The starting design is an 89-residue helical minibinder that rests three of its helices against a DUF3617 family protein from an unclassified Bradyrhizobium. All structures and binding effects described here are computed, not measured.

Target: MNGAWATGTDQCKQVFVKKGDKISFAQFSEEFGGGFIADGNDVRSKTVRCTIMSRKETGNTIDFRAACASEIMATSVNLRLTILDPDSVSRIFPDPAFAGMELTFNRCSM

Starting binder: METKKELRRKIVSLFKKGLKTDEEIEEFVEALVKFHFLRKGLEFDPEKVSDEEFDKLRDSVASDIFKAIALVKRGLAEEAIAFFFQQYR

The two are predicted to dock like this:
């Protein structure tokens, strides 16, 4: 799961900036769908940083328990991802209110 | 007249503010409908878009508006933004 992930592969350079070995979020990354950067158990978006506490794999679905923090809140969250292929994942929202909602992320070649 | 880029920024800003007031929600709906016109390659011109035409477009995206508001109220603003621009590129 390590890498920088965006909603479209054609948007990777609008979402991320690489300087040397460091990858960070571009100033207007959210306008292009945003993304996340994973490095081991550290996963972050532009405004939220998470540490993976546990994972459970069932088929191609991985359930994560993570401790996440933003400027205003720290909380424990559950994240569900379906692995579509080595460079594509889908975030599933299991709440019945959002059952039809998926966010697809693609690995960027940075 | 607002450009597509300006509308994207306004939409992101409104998501980040949290869509807490009726005024913010009304501004969001207007920005979304304008963005929809521009995304389809249509000019948004008040003299060329009837109230009926505007209302039809608003109704056609009502489900996405409700989903966006629900996500934001649950603290999932970044997810709402990502979902919106995934659907409305």
């Amino acid at each position: 799961m390590n890498g920088a992930w965006a909603t479209g592969t054609d948007q990777c350079k609008q979402v991320f900036v690489k300087k040397g070995d460091k990858i960070s979020f571009a100033q207007f990354s959210e306008e292009f769908g945003g993304g996340f950067i994973a490095d081991g158990n550290d996963v972050r978006s532009k405004t939220v940083r998470c540490t993976i506490m546990s994972r459970k794999e069932t088929g191609n679905t991985i359930d994560f328990r993570a401790a996440c923090a933003s400027e205003i809140m720290a909380t424990s969250v559950n994240l569900r991802l379906t692995i579509l292929d080595p460079d594509s994942v889908s975030r599933i929202f299991p709440d019945p209110a959002f059952a039809g909602m998926e966010l697809t992320f693609n690995r960027c070649s940075m | 007249m607002e450009t597509k880029k300006e509308l994207r920024r306004k939409i992101v800003s409104l998501f980040k503010k949290g869509l807490k007031t009726d005024e913010e929600i009304e501004e969001f709906v207007e920005a979304l409908v304008k963005f929809h016109f521009l995304r389809k390659g249509l000019e948004f011109d008040p003299e060329k878009v009837s109230d009926e035409e505007f209302d039809k477009l608003r109704d056609s995206v009502a489900s996405d508006i409700f989903k966006a508001i629900a996500l934001v109220k649950r603290g999932l603003a970044e997810e709402a933004i990502a979902f919106f621009f995934q659907q409305y590129r």

Binder helix 1 faces the target's acidic Glu30 and Glu31, and helix 3 covers the target's Phe98 and Met101. Helix 4 lies across the strands bearing target Arg91 and Leu103. Each round mutates the parent sequence, the best binder so far.

Round 1 tests Phe83→His, replacing a helix 4 ring that lies against target Met101 and Leu103. The change is predicted to be harmless but brings no gain, so the parent stays. Histidine touches both residues, suggesting that a more polar flat ring can serve here.

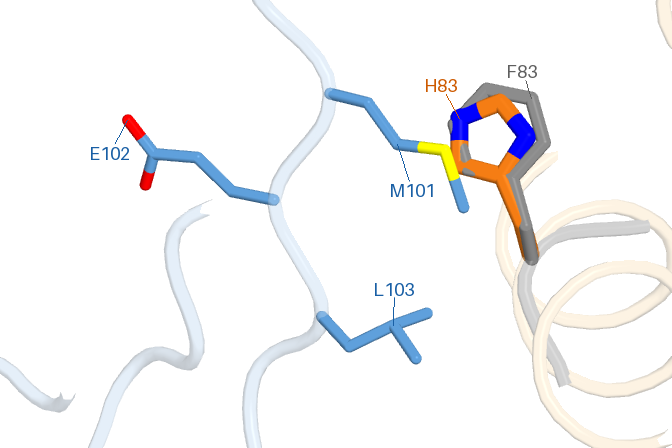
Phe83→His beside target Met101 and Leu103, with the old side chain in gray, the new one in orange and target residues in blue. In every panel, a dashed line is a polar contact in that particular model; the discussion ignores those that don't recur across predictions.

Round 2 combines Arg8→Gln + Arg89→Trp. Arg8 contacts target Glu31 and hydrogen-bonds to its backbone, while Arg89, just beyond helix 4, hydrogen-bonds to target Thr7. Predicted affinity is lower. The variant cannot be placed reliably on the target, so its contacts are unknown; removing two positive charges near an acidic surface may contribute.

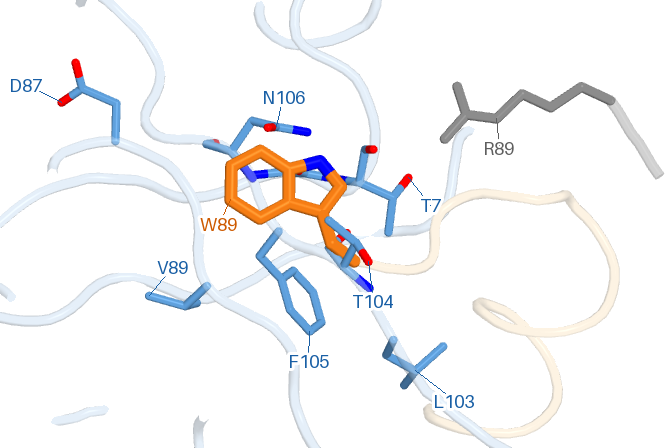
Arg89→Trp, overlaid on the parent's pose, near target Thr7, Thr104 and Phe105.

Round 3 introduces Leu76→Met + Phe85→Asn. Leu76, in the loop before helix 4, has no lasting target contact, and Phe85, on that helix, leans on target Glu31. Predicted binding is much stronger, and this variant becomes the parent. Met76 reaches target Phe93, while Asn85 hydrogen-bonds to target Thr7, Gln11 and the Phe32 backbone and fits against Phe32 and Gly33. Binder Leu71 also gains contact with Phe93. A small amide probably suits the polar site better than a hydrophobic ring, although this round cannot divide the credit.

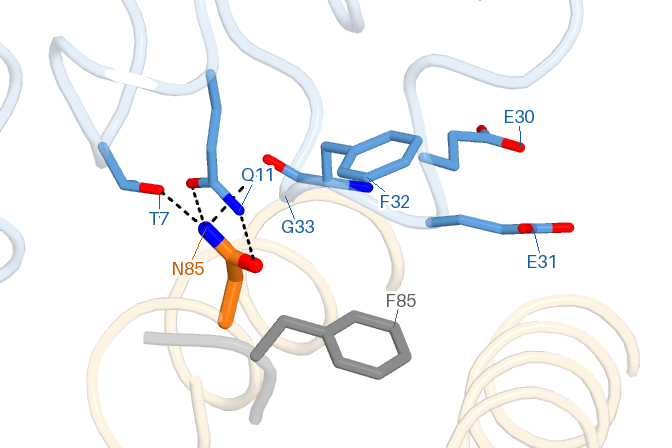
Phe85→Asn among target Thr7, Gln11, Glu31, Phe32 and Gly33.

In round 4, Phe83→Ile alters the side chain resting on target Met101 and Leu103. This is expected to hurt badly. Isoleucine still touches both, but several helix 1 contacts with target Glu30 and Glu31 disappear. Since histidine was tolerated, a flat ring may matter more than hydrophobicity in seating the binder.

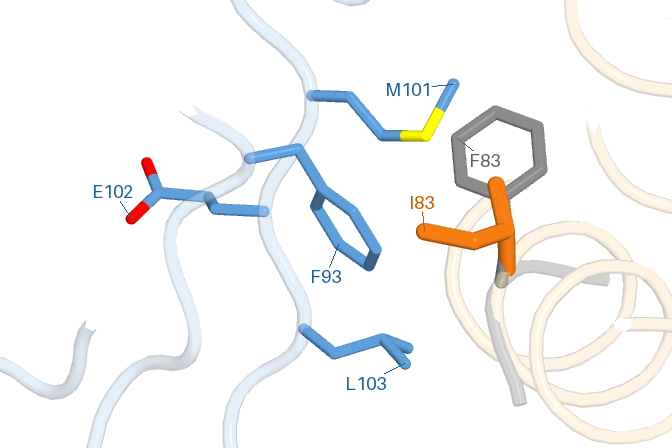
Phe83→Ile near target Phe93, Met101 and Leu103.

Round 5 makes Lys16→Arg + Leu71→Glu. Lys16, on helix 1, forms a salt bridge with target Glu30, and Leu71, on helix 3, nestles among target Phe93, Phe98 and Met101. Predicted affinity falls sharply, and no dependable binding pose emerges. A carboxylate in that hydrophobic patch is the likelier cause, as arginine preserves the charge at 16, but neither mutation is tested alone.

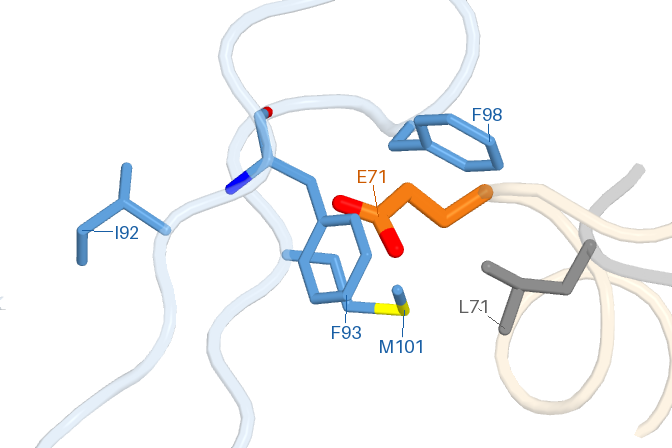
Leu71→Glu, overlaid on the parent's pose, near target Phe93, Phe98 and Met101.

Round 6 pairs Arg9→Phe + Phe83→Ser. Arg9, on helix 1, makes a salt bridge with target Glu31, and Phe83 covers target Met101 and Leu103. Together they are predicted to be very harmful. Phe9 only grazes Glu31, and Ser83 keeps Met101 but loses Leu103. The lost charge pair and the missing ring could each be responsible.

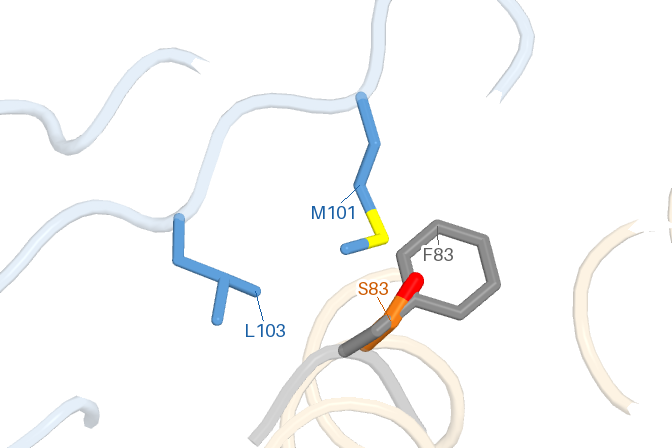
Phe83→Ser beside target Met101 and Leu103.

Round 7 brings Ala70→Met + Glu78→Leu. Ala70, on helix 3, touches target Phe98; Glu78, on helix 4, hydrogen-bonds to target Ser45 and Thr47 but sits near the like-charged Glu30. Predicted binding is essentially unchanged, and neither mutation is kept. Met70 contacts target Ala97 and Phe98, and Leu78 meets Val48. Added packing and relief of repulsion may offset the lost hydrogen bonds.

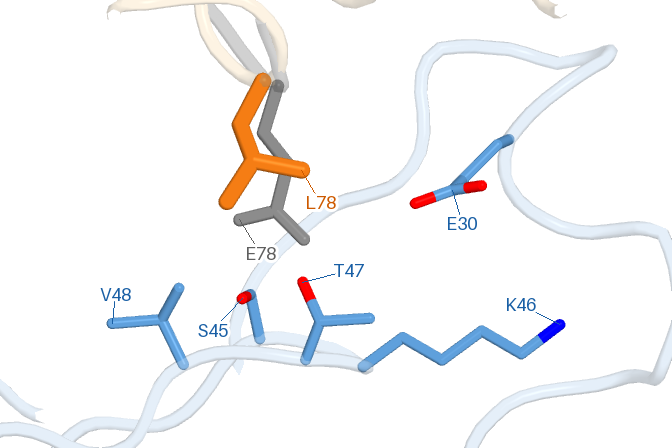
Glu78→Leu near target Glu30, Ser45, Thr47 and Val48.

Round 8 tries Ile81→Met, at a helix 4 position touching target Glu30 and Gly33. Predicted affinity is higher, and Met81 joins Met76 and Asn85 in the parent. Methionine retains only the Glu30 contact, while binder Val12 regains target Glu31 and binder Glu78 settles against target Thr47. The flexible, unbranched side chain may let its neighbors fit more closely.

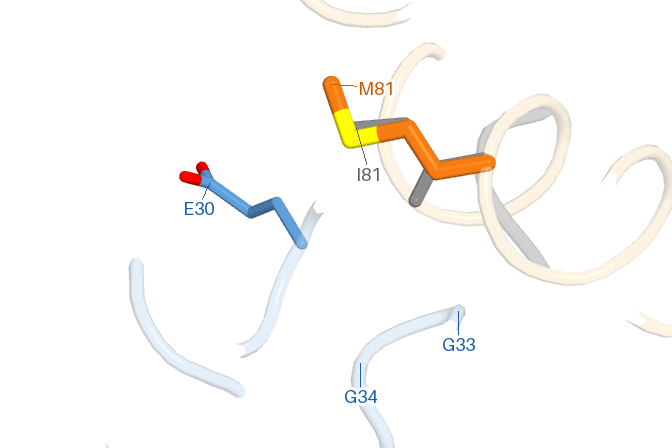
Ile81→Met beside target Glu30, Gly33 and Gly34.

Round 9 applies Phe44→Val + Asn85→Phe. Phe44 is a loop residue with no persistent target contact, whereas Asn85 hydrogen-bonds to target Thr7, Gln11 and Phe32. Predicted binding is far weaker. Val44 stays off the target, and Phe85 lies against target Glu30 and Glu31 without those hydrogen bonds, whose loss plausibly contributes.

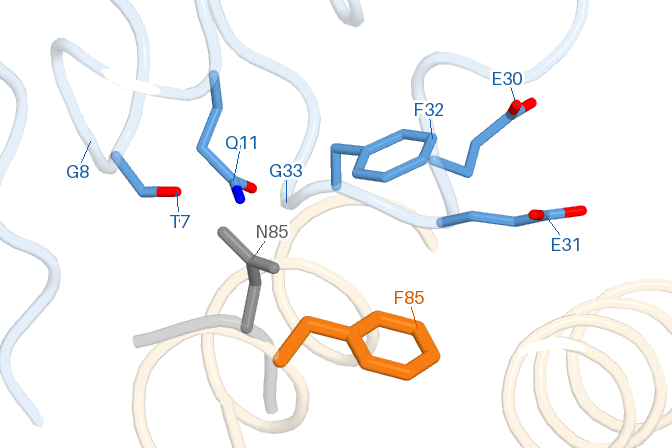
Asn85→Phe near target Thr7, Gln11, Glu30 and Glu31.

In round 10, Ala62→Ile enlarges a helix 3 residue that does not engage the target. The mutation is expected to hurt considerably. Ile62 makes no regular target contact either, so the contacts do not explain the result. The branched side chain might disturb the binder's own helices.

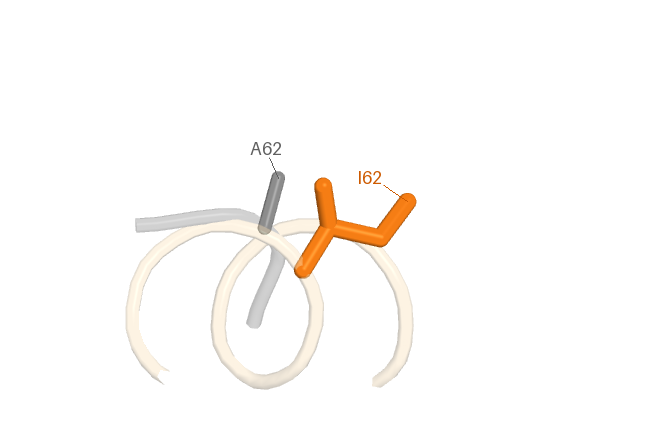
Ala62→Ile, with no target residue near enough to show.

Round 11 joins Asp55→Leu + Asn85→Phe, changing a helix 3 residue clear of the target and the amide bonded to target Thr7, Gln11 and Phe32. Predicted affinity is much lower. Leu55 remains out of contact, and Phe85 touches target Glu31, Phe32 and Gly33, but this packing apparently cannot replace the hydrogen bonds.

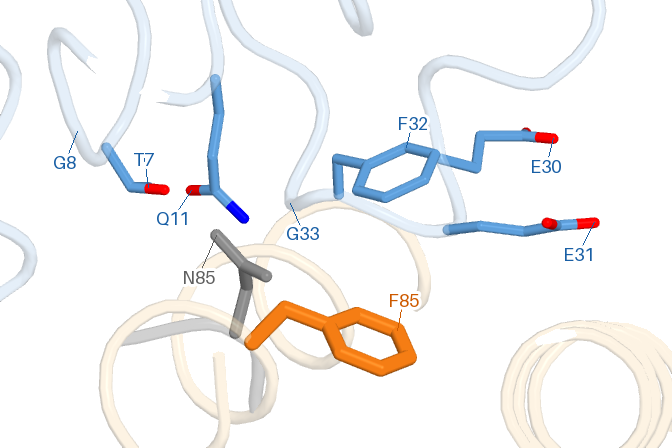
Asn85→Phe against target Glu31, Phe32 and Gly33.

Round 12 examines Glu6→Gln + Asn85→Phe. Glu6, on helix 1, has no stable target partner, while Asn85 occupies the polar site by target Thr7 and Gln11. The pair is predicted to be strongly harmful. Gln6 gains no contact, Phe85 rests on target Glu31 and Gly33, and binder Leu71 loses target Phe93. The ring may shift the binder enough to loosen the hydrophobic patch.

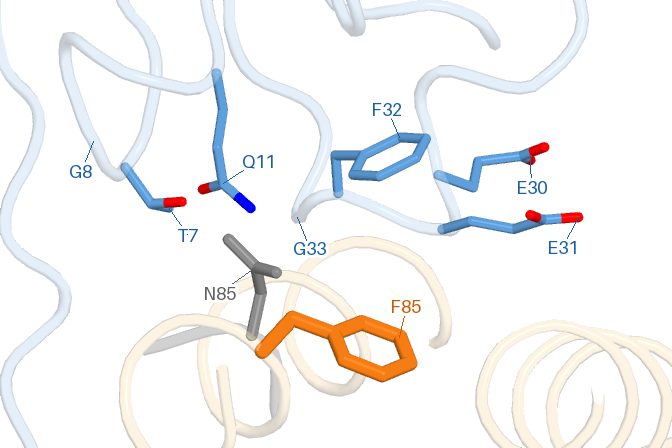
Asn85→Phe with target Thr7, Gln11, Glu31 and Gly33.

Round 13 makes Pro46→Glu in a binder loop that does not contact the target. Predicted affinity holds level, and the parent is retained. Glu46 also finds no partner, so its charge probably matters little there.

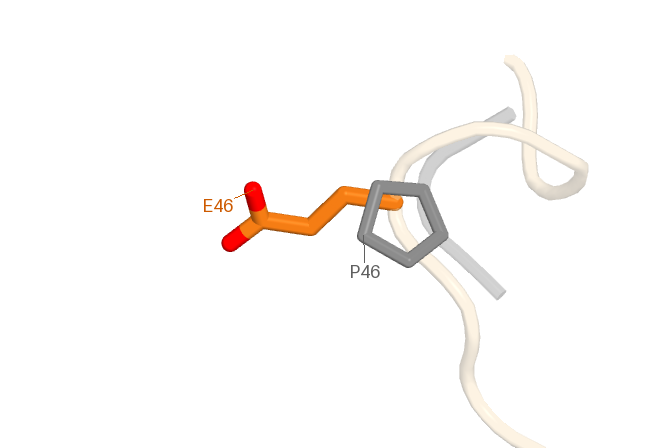
Pro46→Glu, with no target residue within drawing range.

Round 14 combines Arg74→Gly + Asn85→Arg. Arg74, on helix 3, forms a salt bridge with target Asp95 and lies on Phe98; Asn85 bonds to target Thr7, Gln11 and Phe32. Predicted binding is much weaker. Gly74 loses both contacts. Arg85 hydrogen-bonds to target Gln11 and the Glu31 backbone, but no longer to Thr7 or Phe32. Either the missing salt bridge or the longer side chain at 85 could account for the drop.

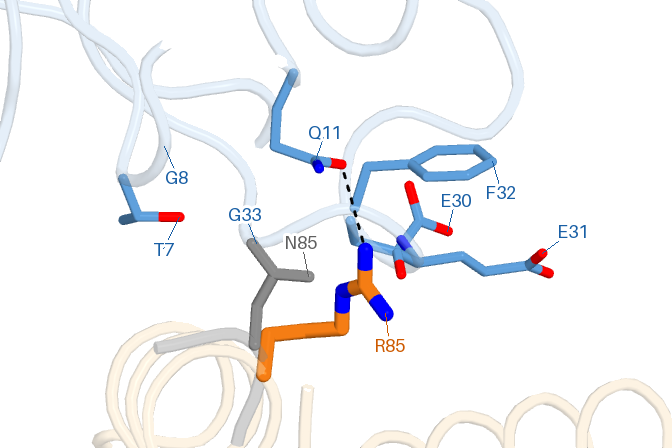
Asn85→Arg among target Gln11, Glu31, Phe32 and Gly33.

Round 15 tests Ala70→Glu + Asn85→Phe, altering the residue beside target Phe98 and the one bonded to target Thr7, Gln11 and Phe32. The combination is expected to hurt. Glu70 still touches Phe98, while Phe85 contacts only target Glu31. The lost hydrogen bonds are again a likely cause; the contacts do not show why the penalty is milder than with the other Phe85 variants.

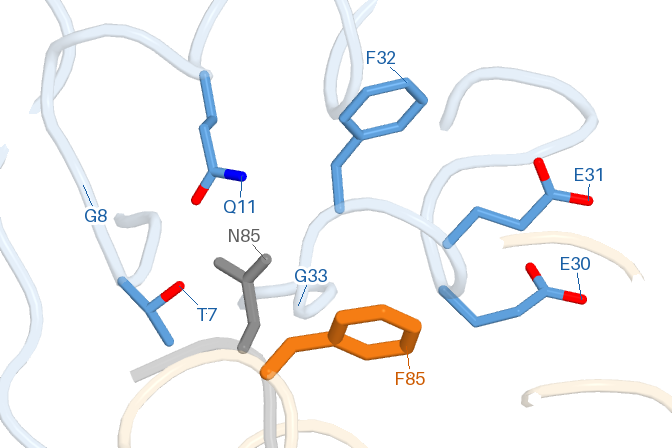
Asn85→Phe near target Thr7, Gln11 and Glu31.

Round 16 makes Asn85→Phe alone, at the residue that hydrogen-bonds to target Thr7, Gln11 and Phe32. Predicted affinity is far lower. Phe85 touches target Glu31 and Gly33 without hydrogen bonding, and binder Leu71 loses target Phe93. This mutation is thus sufficient for a large loss, which suggests that Asn85 supplied much of the gain in round 3.

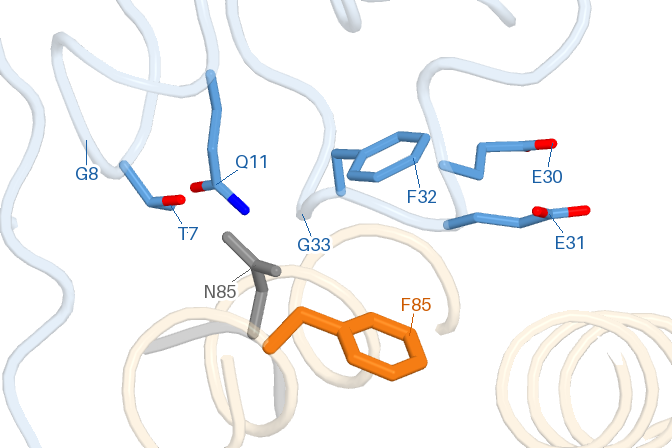
Asn85→Phe beside target Thr7, Gln11, Glu31 and Gly33.

In round 17, Met1→Gly trims the binder's first residue, which has no sustained target contact. It is predicted to be harmless and is not adopted. Gly1 likewise stays off the target, consistent with a terminus that contributes little.

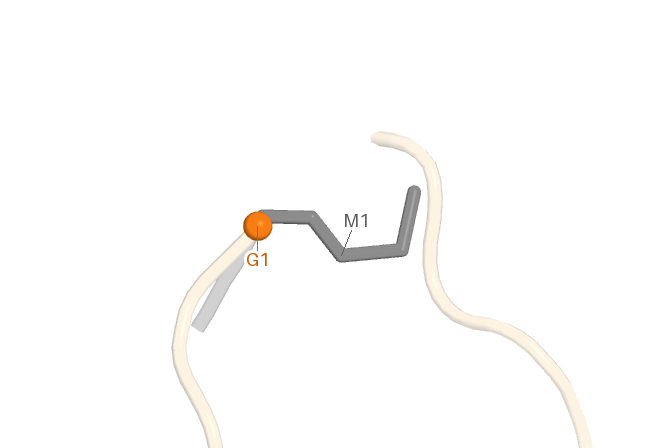
Met1→Gly, with no target residue close enough to appear.

Round 18 tries Ala70→Ile, where helix 3 meets target Phe98. Predicted binding is about the same, so the parent stands. Ile70 keeps that one contact, suggesting room for a larger side chain but little reward for it.

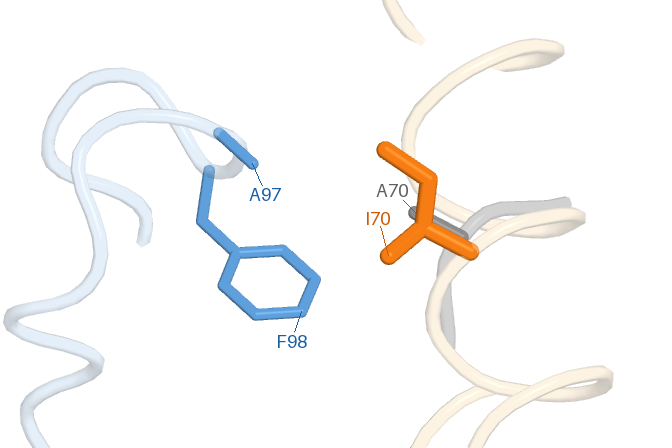
Ala70→Ile beside target Ala97 and Phe98.

The best design is the round 8 variant, carrying Leu76→Met + Ile81→Met + Phe85→Asn. Its interface is modelled with confidence, and its predicted binding is much stronger than that of the starting design.

Final binder: METKKELRRKIVSLFKKGLKTDEEIEEFVEALVKFHFLRKGLEFDPEKVSDEEFDKLRDSVASDIFKAIALVKRGMAEEAMAFFNQQYR

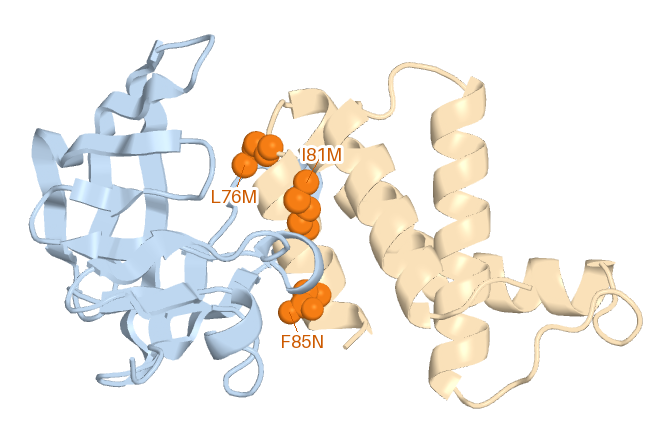
The final complex, with the target in pale blue, the binder in pale orange and side chains that differ from the start as orange spheres.

Against this target, the predictions most clearly favor asparagine at binder position 85, hydrogen-bonding to target Thr7, Gln11 and the Phe32 backbone. They also favor a flat ring, phenylalanine or histidine, at 83 over target Met101 and Leu103, and methionine at 81 beside target Glu30. The best model covers the target's hydrophobic Phe93, Phe98 and Met101 patch with Leu71, aided by Met76 on Phe93. Salt bridges link binder Arg9, Lys16, Arg74, Arg89 and Glu79 to target Glu31, Glu30, Asp95, Asp10 and Arg91, respectively, though their individual contributions are untested. Binder positions 1, 46 and 70 appear tolerant.

The predictions argue against phenylalanine at 85, isoleucine at 83 and isoleucine at 62, even though the last lies outside the interface. On the weaker evidence of paired mutations, they also discourage a charge at 71, serine at 83, arginine at 85 and removal of the interface arginines.